A nanobody against Protein ApaG

The binder covers a patch of Protein ApaG made mostly of beta strands, with adjoining loops and a bit of helix. Small polar and hydrophobic side chains share this surface with a few charged ones. The structures are computed rather than measured, so every effect on binding is a prediction.

Target: MDVSQPRIQIQVHTKYVEEQSNPELARYIFAYIITIKNHSSESVQLLSRRWLITDANGKQISVEGDGVVGQQPFIDAGDEYTYSSGTALDTPVGVMQGQYIMHDAQGKEFVVEIEPFRLAVPNILN

Starting nanobody: QVQLVETGGGLVQPGGSLRLSCTASGFTSSLLQYTWYRQAPGKQRELVAVIIIAFGPQNYTDSVRGRFTISRDNTKNMVYLQMNSLKPEDTAVYYCNVNNSPSWGQGTQVTVSS

Here is the predicted structure of the unmutated complex.
């Protein structure tokens, strides 16, 4: 019997927001744009998210709450949902990772891992 | 301790305006996202608007779009909701929230009645 969870793919695009940042005050603003793709045959619902944000000094901040940007969207089979949000770091580089808490079509809770993704001021290294 | 204080509610006639304020304090993390919610008697709390660092105002619920404006004061950790062209359906307790955390203030009552 296949009792696997719905197949969900997470795609992330990040952007440094220079116009809202102030490096002299150690304030670096980043946007992230996330697309959640439902590759399963049934509808799913996003309920909440959990983030772990780690800066270049190793300082970690946890954020969790219901929904994303005030929404708990249903994502139909084969469809996707895209949203944009942001965060502030004390350093020009950092990492975000976390989880979405979702319901399957039967209302059963399942967790979607969000692989670590980098936030970085462009051209800072290399 | 996280503290949220909403002010600016009151009684107003249909077509009138109010400006709500929210002061947030006691947060140890960045104040990245402010959300206004409202709760009418017997109803669940519903989203009104979101303002997000990096992107500004977004996600106004359809019933308030074009009438309400969310804004923030970057220097004072304050967020506002300017409510114009108020309707009886806007009657509710209004709450602000930061980062959609589980912390809530007392809210501020808005009553729109002739």
């Amino acid at each position: 019997m296949d009792v696997s969870q719905p197949r969900i793919q997470i795609q992330v695009h990040t952007k440094y927001v220079e116009e809202q940042s102030n490096p002299e005050l150690a304030r670096y603003i980043f946007a992230y744009i996330i697309t959640i793709k439902n590759h399963s045959s049934e509808s799913v619902q996003l309920l909440s998210r959990r983030w772990l944000i780690t800066d270049a000094n190793g300082k970690q901040i946890s954020v969790e709450g219901d929904g994303v940007v005030g929404q708990q969207p249903f994502i139909d089979a084969g469809d996707e949902y895209t949203y944009s949000s942001g965060t502030a770091l004390d350093t020009p580089v950092g990492v975000m990772q976390g989880q979405y808490i979702m319901h399957d079509a039967q209302g059963k809770e399942f967790v979607v891992e969000i692989e670590p993704f980098r936030l970085a001021v462009p051209n800072i290294l290399n | 301790q996280v503290q949220l204080v909403e002010t600016g509610g009151g009684l107003v006639q249909p077509g009138g305006s109010l400006r709500l304020s929210c002061t947030a304090s006691g947060f140890t993390s960045s104040l990245l996202q402010y959300t206004w919610y409202r709760q009418a008697p017997g109803k669940q709390r519903e989203l009104v608007a979101v303002i997000i660092i990096a992107f500004g105002p977004q996600n106004y619920t359809d019933s308030v779009r074009g009438r309400f404006t969310i804004s923030r004061d970057n220097t004072k950790n304050m967020v506002y909701l300017q409510m114009n062209s108020l309707k009886p359906e806007d009657t509710a307790v209004y709450y602000c929230n930061v980062n959609n955390s589980p912390s809530w203030g007392q809210g501020t009552q808005v009553t729109v009645s002739s």

Numbering runs sequentially along each chain, not by an antibody scheme. Each round edits the nanobody in the best design so far and is compared with that design.

We begin with L32T/I52V/I53T. L32 in CDR1 rests on the target's T87 and A88, while in CDR2, I52 lies against target V69 and S85, and I53 against I29 and G86. With these edits, predicted binding comes out far weaker. No reliable pose emerges. All three shrink a hydrophobic side chain, a plausible cost, but the blame cannot be divided.

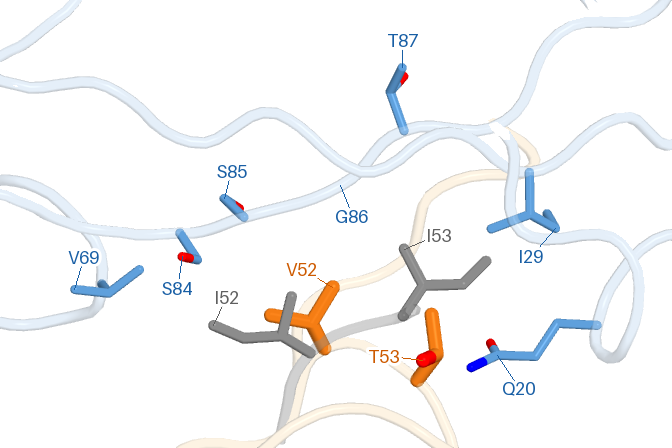
I52V and I53T, overlaid on the earlier pose near target I29, V69 and S85, with old side chains gray, new ones orange and target residues blue. Only one of the repeated predictions is pictured each time, with dashes for its possible hydrogen bonds; the text goes by what most predictions agree on, which may be fewer bonds.

Next is S29T/L32Y/N99Q. S29 in CDR1 grazes target I61, L32 sits on T87 and A88, and N99 in CDR3 touches V63 and hydrogen-bonds through its backbone to R49. The way I see it, the set is a predicted loss for binding. The placement becomes uncertain, and any of these larger side chains might be responsible.

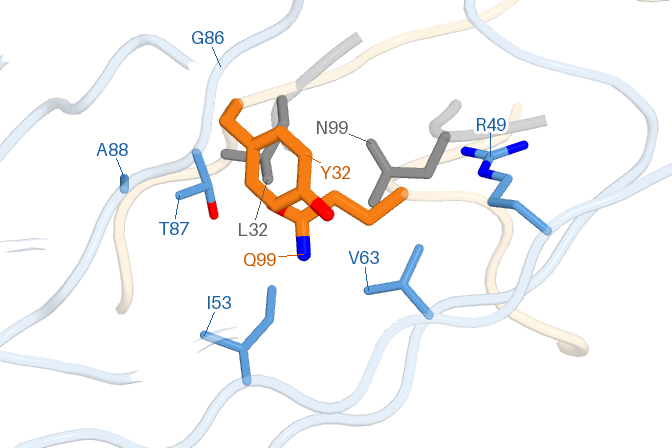
L32Y and N99Q near target R49, V63, T87 and A88.

Q33R changes a CDR1 glutamine that brushes the target's R49, V69, G70 and S85. Predicted affinity falls sharply, and the complex has no dependable pose. I suspect the new positive charge sits too close to R49.

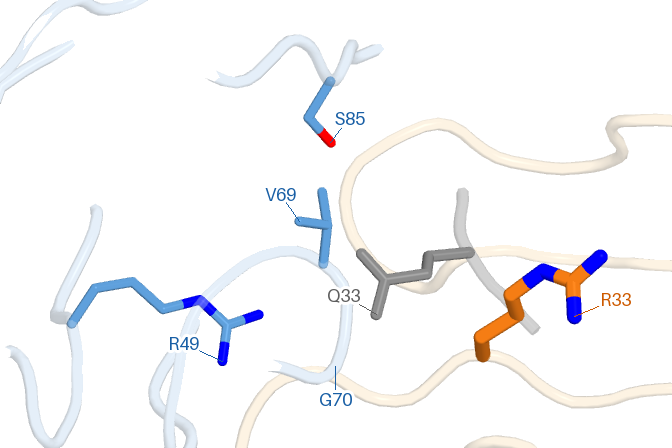
Q33R beside target R49, V69, G70 and S85.

I52L rearranges the side chain lying against target V69 and S85. The short version: likely worse binding. The model cannot settle on a pose. Since leucine is as large and greasy as isoleucine, the branching may be what matters.

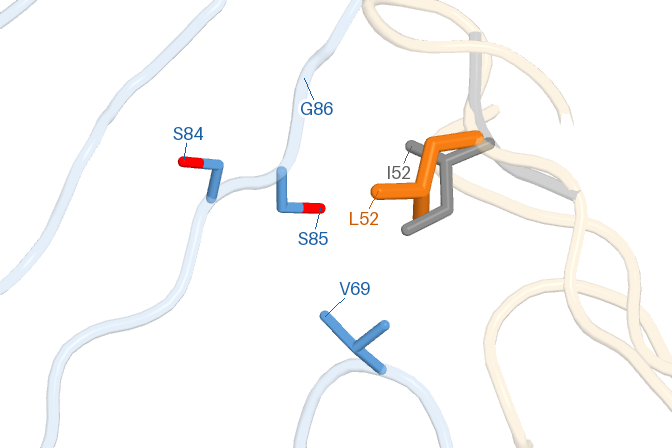
I52L near target V69 and S85.

F55L replaces a CDR2 ring that contacts target A31, S84 and S85. Following this edit, the binder is expected to bind more tightly, and L55 is carried forward. It keeps S84 and S85 but lets go of A31. Perhaps a smaller, flexible side chain fits more easily over these short residues.

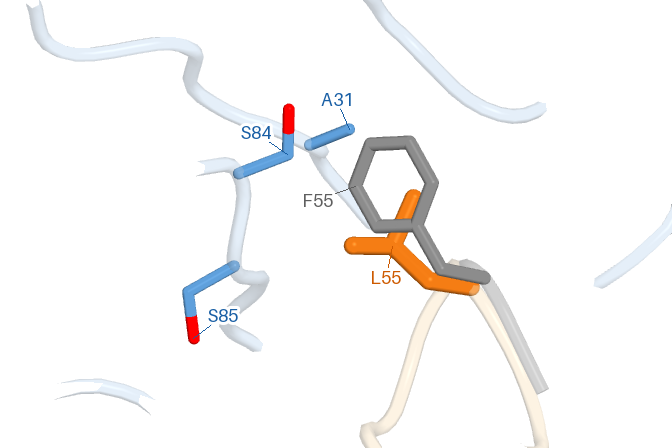
F55L with target A31, S84 and S85.

A54V enlarges the neighboring alanine, which touches target A31 and makes a backbone hydrogen bond to Q20. With A54V, predicted binding comes out far weaker. There is no trustworthy pose to inspect, though the loop, as it sits in this design, may lack room for valine.

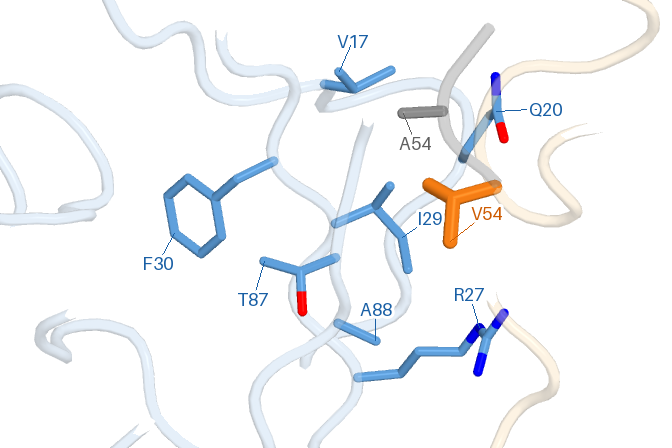
A54V overlaid on the earlier pose, near target Q20, I29 and T87.

N99D puts a charge on the CDR3 residue that meets target R49 and V63. I read this as a predicted loss. D99 keeps V63 but loses the backbone bond to R49. Binder V50 picks up target V69, while the bonds from A54 to target Q20 and N100 to D66 disappear, as does I53's contact with G86. The acid may be unwelcome near the target's E64 and D66.

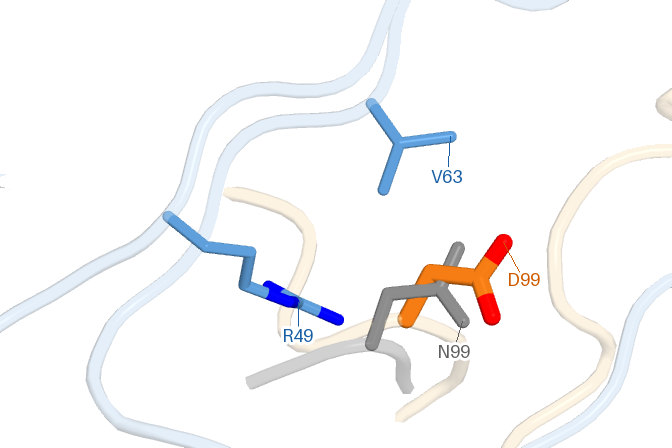
N99D with target R49 and V63.

I52L returns, now alongside L55, with the isoleucine still against target V69 and S85. Modelled affinity falls steeply. Again no convincing pose forms, which supports the idea that shape matters here.

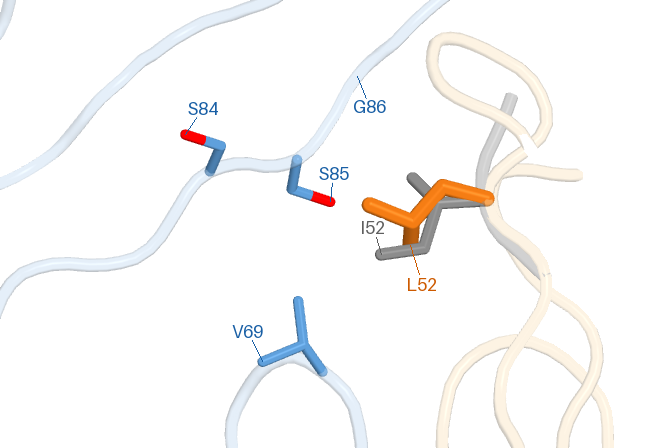
I52L overlaid on the earlier pose, near target V69 and S85.

T28L alters a CDR1 threonine that only skims target I61. In short, binding is likely worse. The leucine finds no lasting partner on the target, and the contacts do not really explain the drop.

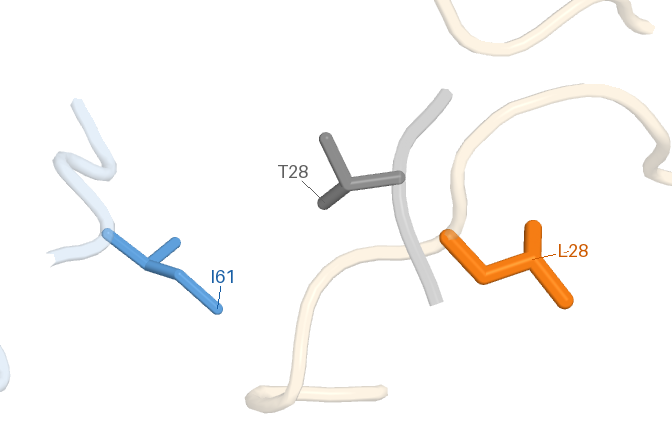
T28L near target I61.

N59F replaces a CDR2 asparagine that hydrogen-bonds to the backbone of target V69. After this edit, the binder is expected to hold on far less tightly. Its pose is unresolved. Phenylalanine cannot make that bond, and its bulk may add to the trouble.

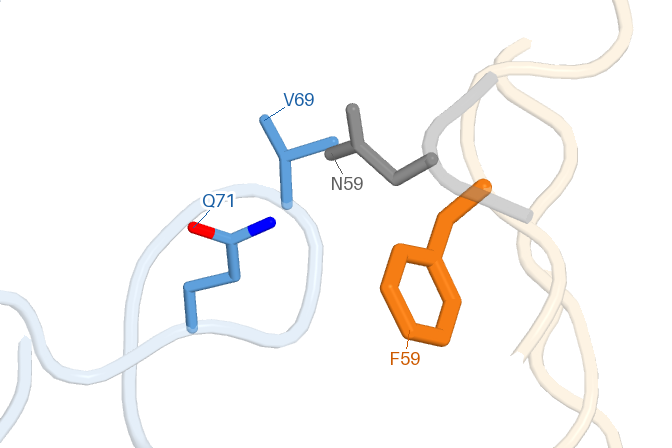
N59F near target V69 and Q71.

P102R changes a CDR3 proline with no stable contact on the target. With P102R, predicted binding comes out stronger, and the edit is kept. The arginine forms salt bridges with target E64 and D66. A long, positive side chain reaching this acidic strand is the likely source of the gain.

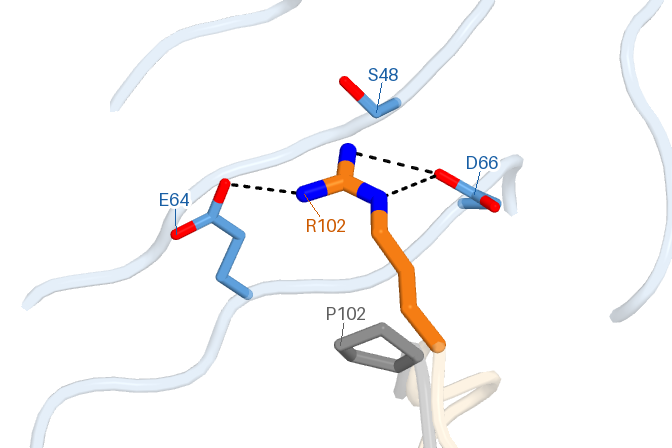
P102R with target E64 and D66.

N100G removes a CDR3 side chain that leans on target D66, at a position also bonded to D66 backbone to backbone. To my eye this is a predicted gain, and G100 joins the best design so far. The packing goes but the hydrogen bond stays. Glycine probably lets the two main chains meet with less strain.

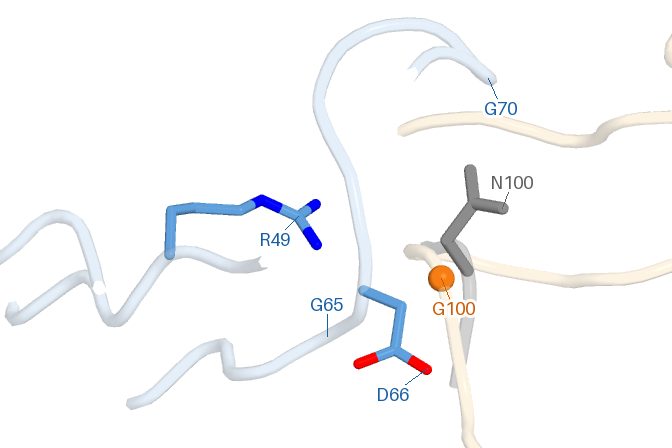
N100G near target R49, G65 and D66.

S29A takes the hydroxyl off a serine that now lightly touches target I61, S62 and V63. Predicted affinity holds about steady, and the serine stays. Alanine makes no persistent contact, so those touches were probably worth little.

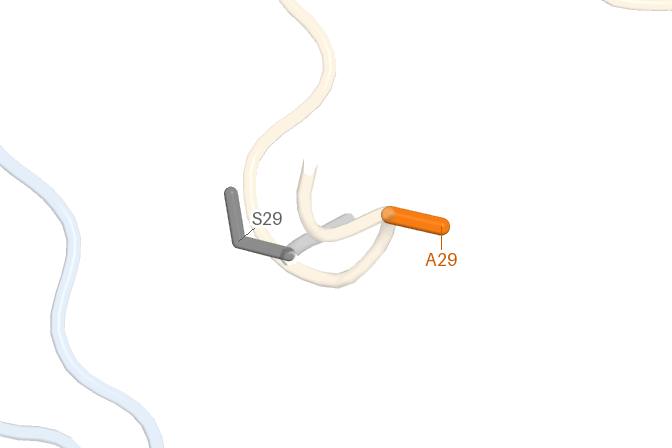
S29A, with the old binder overlaid on the new pose and no target residue close enough to draw.

S29D puts an acid in place of the same serine, at the fringe of target I61 to V63. The short version: likely no change, so the edit is not kept. Aspartate just grazes target A88, and the position seems too peripheral for its charge to count.

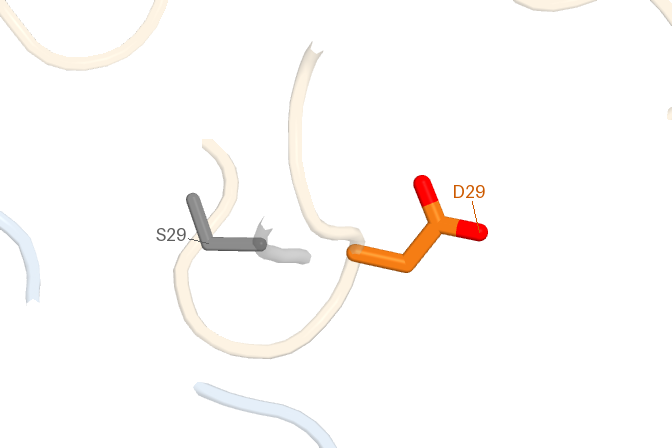
S29D, with the old binder overlaid on the new pose and no target residue within drawing range.

G100R places a long side chain on the glycine bonded to the backbone of target D66. Following this edit, the binder should bind far less tightly in the prediction. No firm pose is found. Crowding would fit glycine's advantage over asparagine, and repulsion from target R49 may contribute.

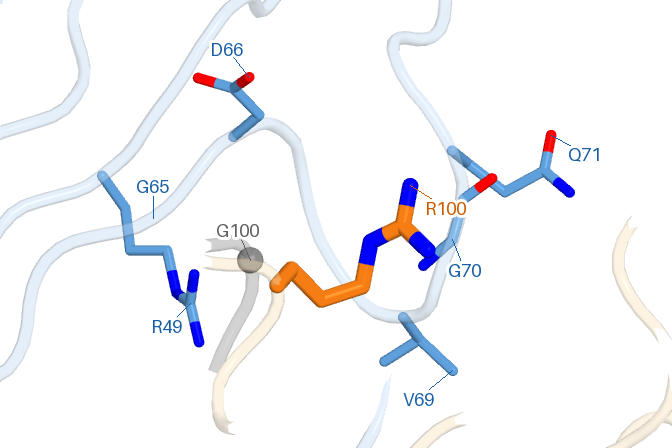
G100R near target R49, D66 and V69.

A54F puts a ring on the alanine that contacts target Q20 and A31. With A54F, computed binding comes out weaker. F54 lies on target I29 and A88 instead. Binder S30 gains a hydrogen bond to target T87, L47 reaches Q71 and L55 reaches A31, but I52 loses V69 and S85, and I53 loses I29. The ring appears to displace the loop at a net cost.

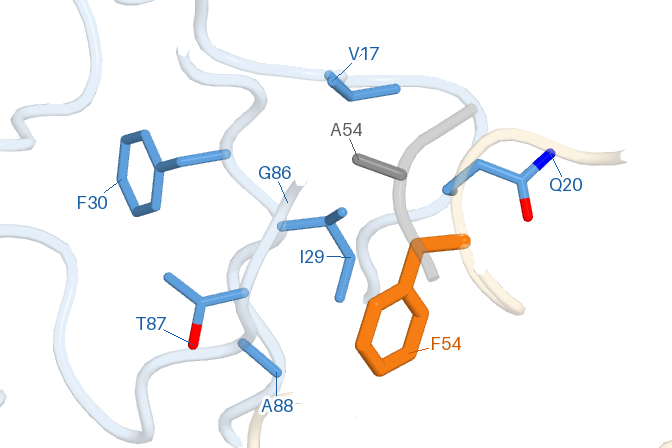
A54F near target Q20, I29 and A88.

R102E reverses the charge that pairs with target E64 and D66. As I see it, this is a predicted loss. Glutamate keeps no regular contact with the target, as one would expect of an acid facing acids, which strengthens the case that R102 works through charge.

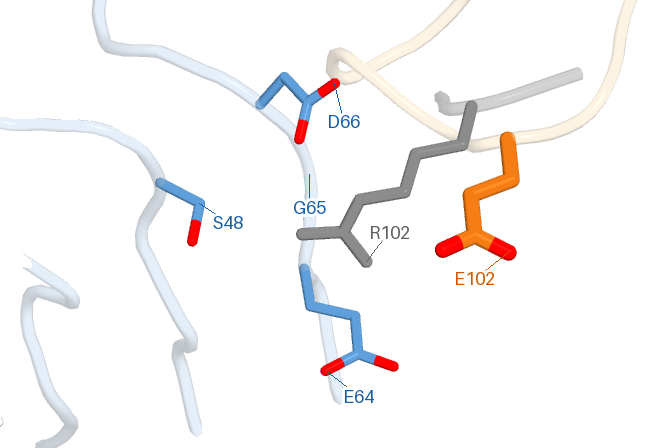
R102E near target E64 and D66.

Q33E/A54V/Q58T combines three edits. Q33 skims target R49, V69, G70 and S85, A54 contacts Q20 and A31, and Q58 in CDR2 has no consistent partner. Predicted affinity rises, and all three are kept. E33 forms a salt bridge with target R49, hydrogen-bonds to S85 and the V69 backbone, and rests against V69. V54 settles on target I29, G86 and T87, while T58 makes no lasting contact. Binder S30 gains hydrogen bonds to target T87 and the A88 backbone, whereas I52 leaves V69 and I53 leaves I29 and G86.

It is tempting to credit E33, given how arginine fared there, but no variant isolates it. Valine alone was strongly disfavored at position 54 in an earlier design, so its effect seems to depend on the rest of the binder.

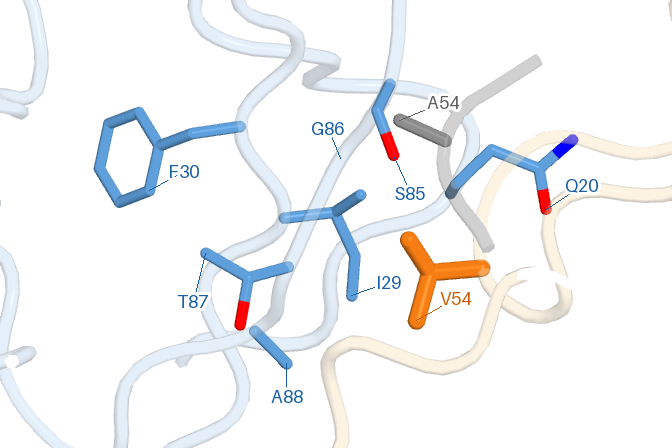
A54V near target I29, G86 and T87.

This is the best design overall, carrying Q33E/A54V/F55L/Q58T/N100G/P102R. It is predicted to bind far better than the start, and its modelled interface is confident.

Final nanobody: QVQLVETGGGLVQPGGSLRLSCTASGFTSSLLEYTWYRQAPGKQRELVAVIIIVLGPTNYTDSVRGRFTISRDNTKNMVYLQMNSLKPEDTAVYYCNVNGSRSWGQGTQVTVSS

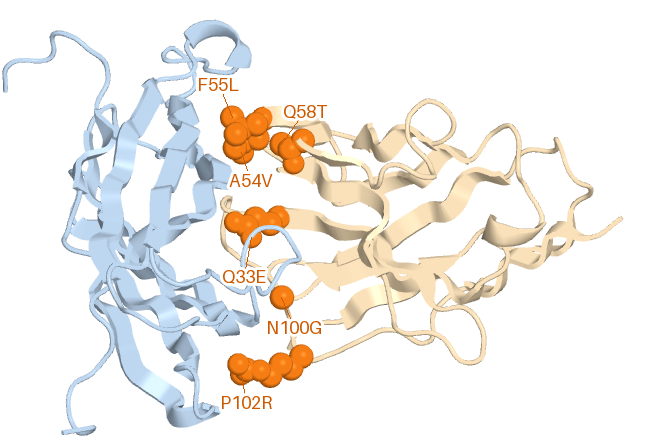
The final complex, with the target pale blue, the binder pale orange and side chains that differ from the start as orange spheres.

The predictions favor matching this target's charges and staying close to its backbone. In CDR3, that means arginine at 102 facing target D66, glycine at 100 for the main-chain bond to that residue, and asparagine at 99 beside R49 and V63. In CDR1, glutamate at 33 pairs with target R49, though its separate contribution is unknown. S30 bonds to target T87 and A88, and L31, never edited, lies against Y32, W51, I53, V63 and T87.

In CDR2, the predictions favor moderate aliphatic side chains over the target's I29, A31 and S85 to T87: isoleucine at 52, leucine at 55 and, only in the final combination, valine at 54. Binder V50 and framework residues Y37 and L47 cover the target's V69 to Q71 loop. Position 29 tolerates alanine or aspartate without benefit. The models argue against arginine at 33 or 100, acids at 99 or 102, leucine at 28 or 52, and phenylalanine at 54, 55 or 59.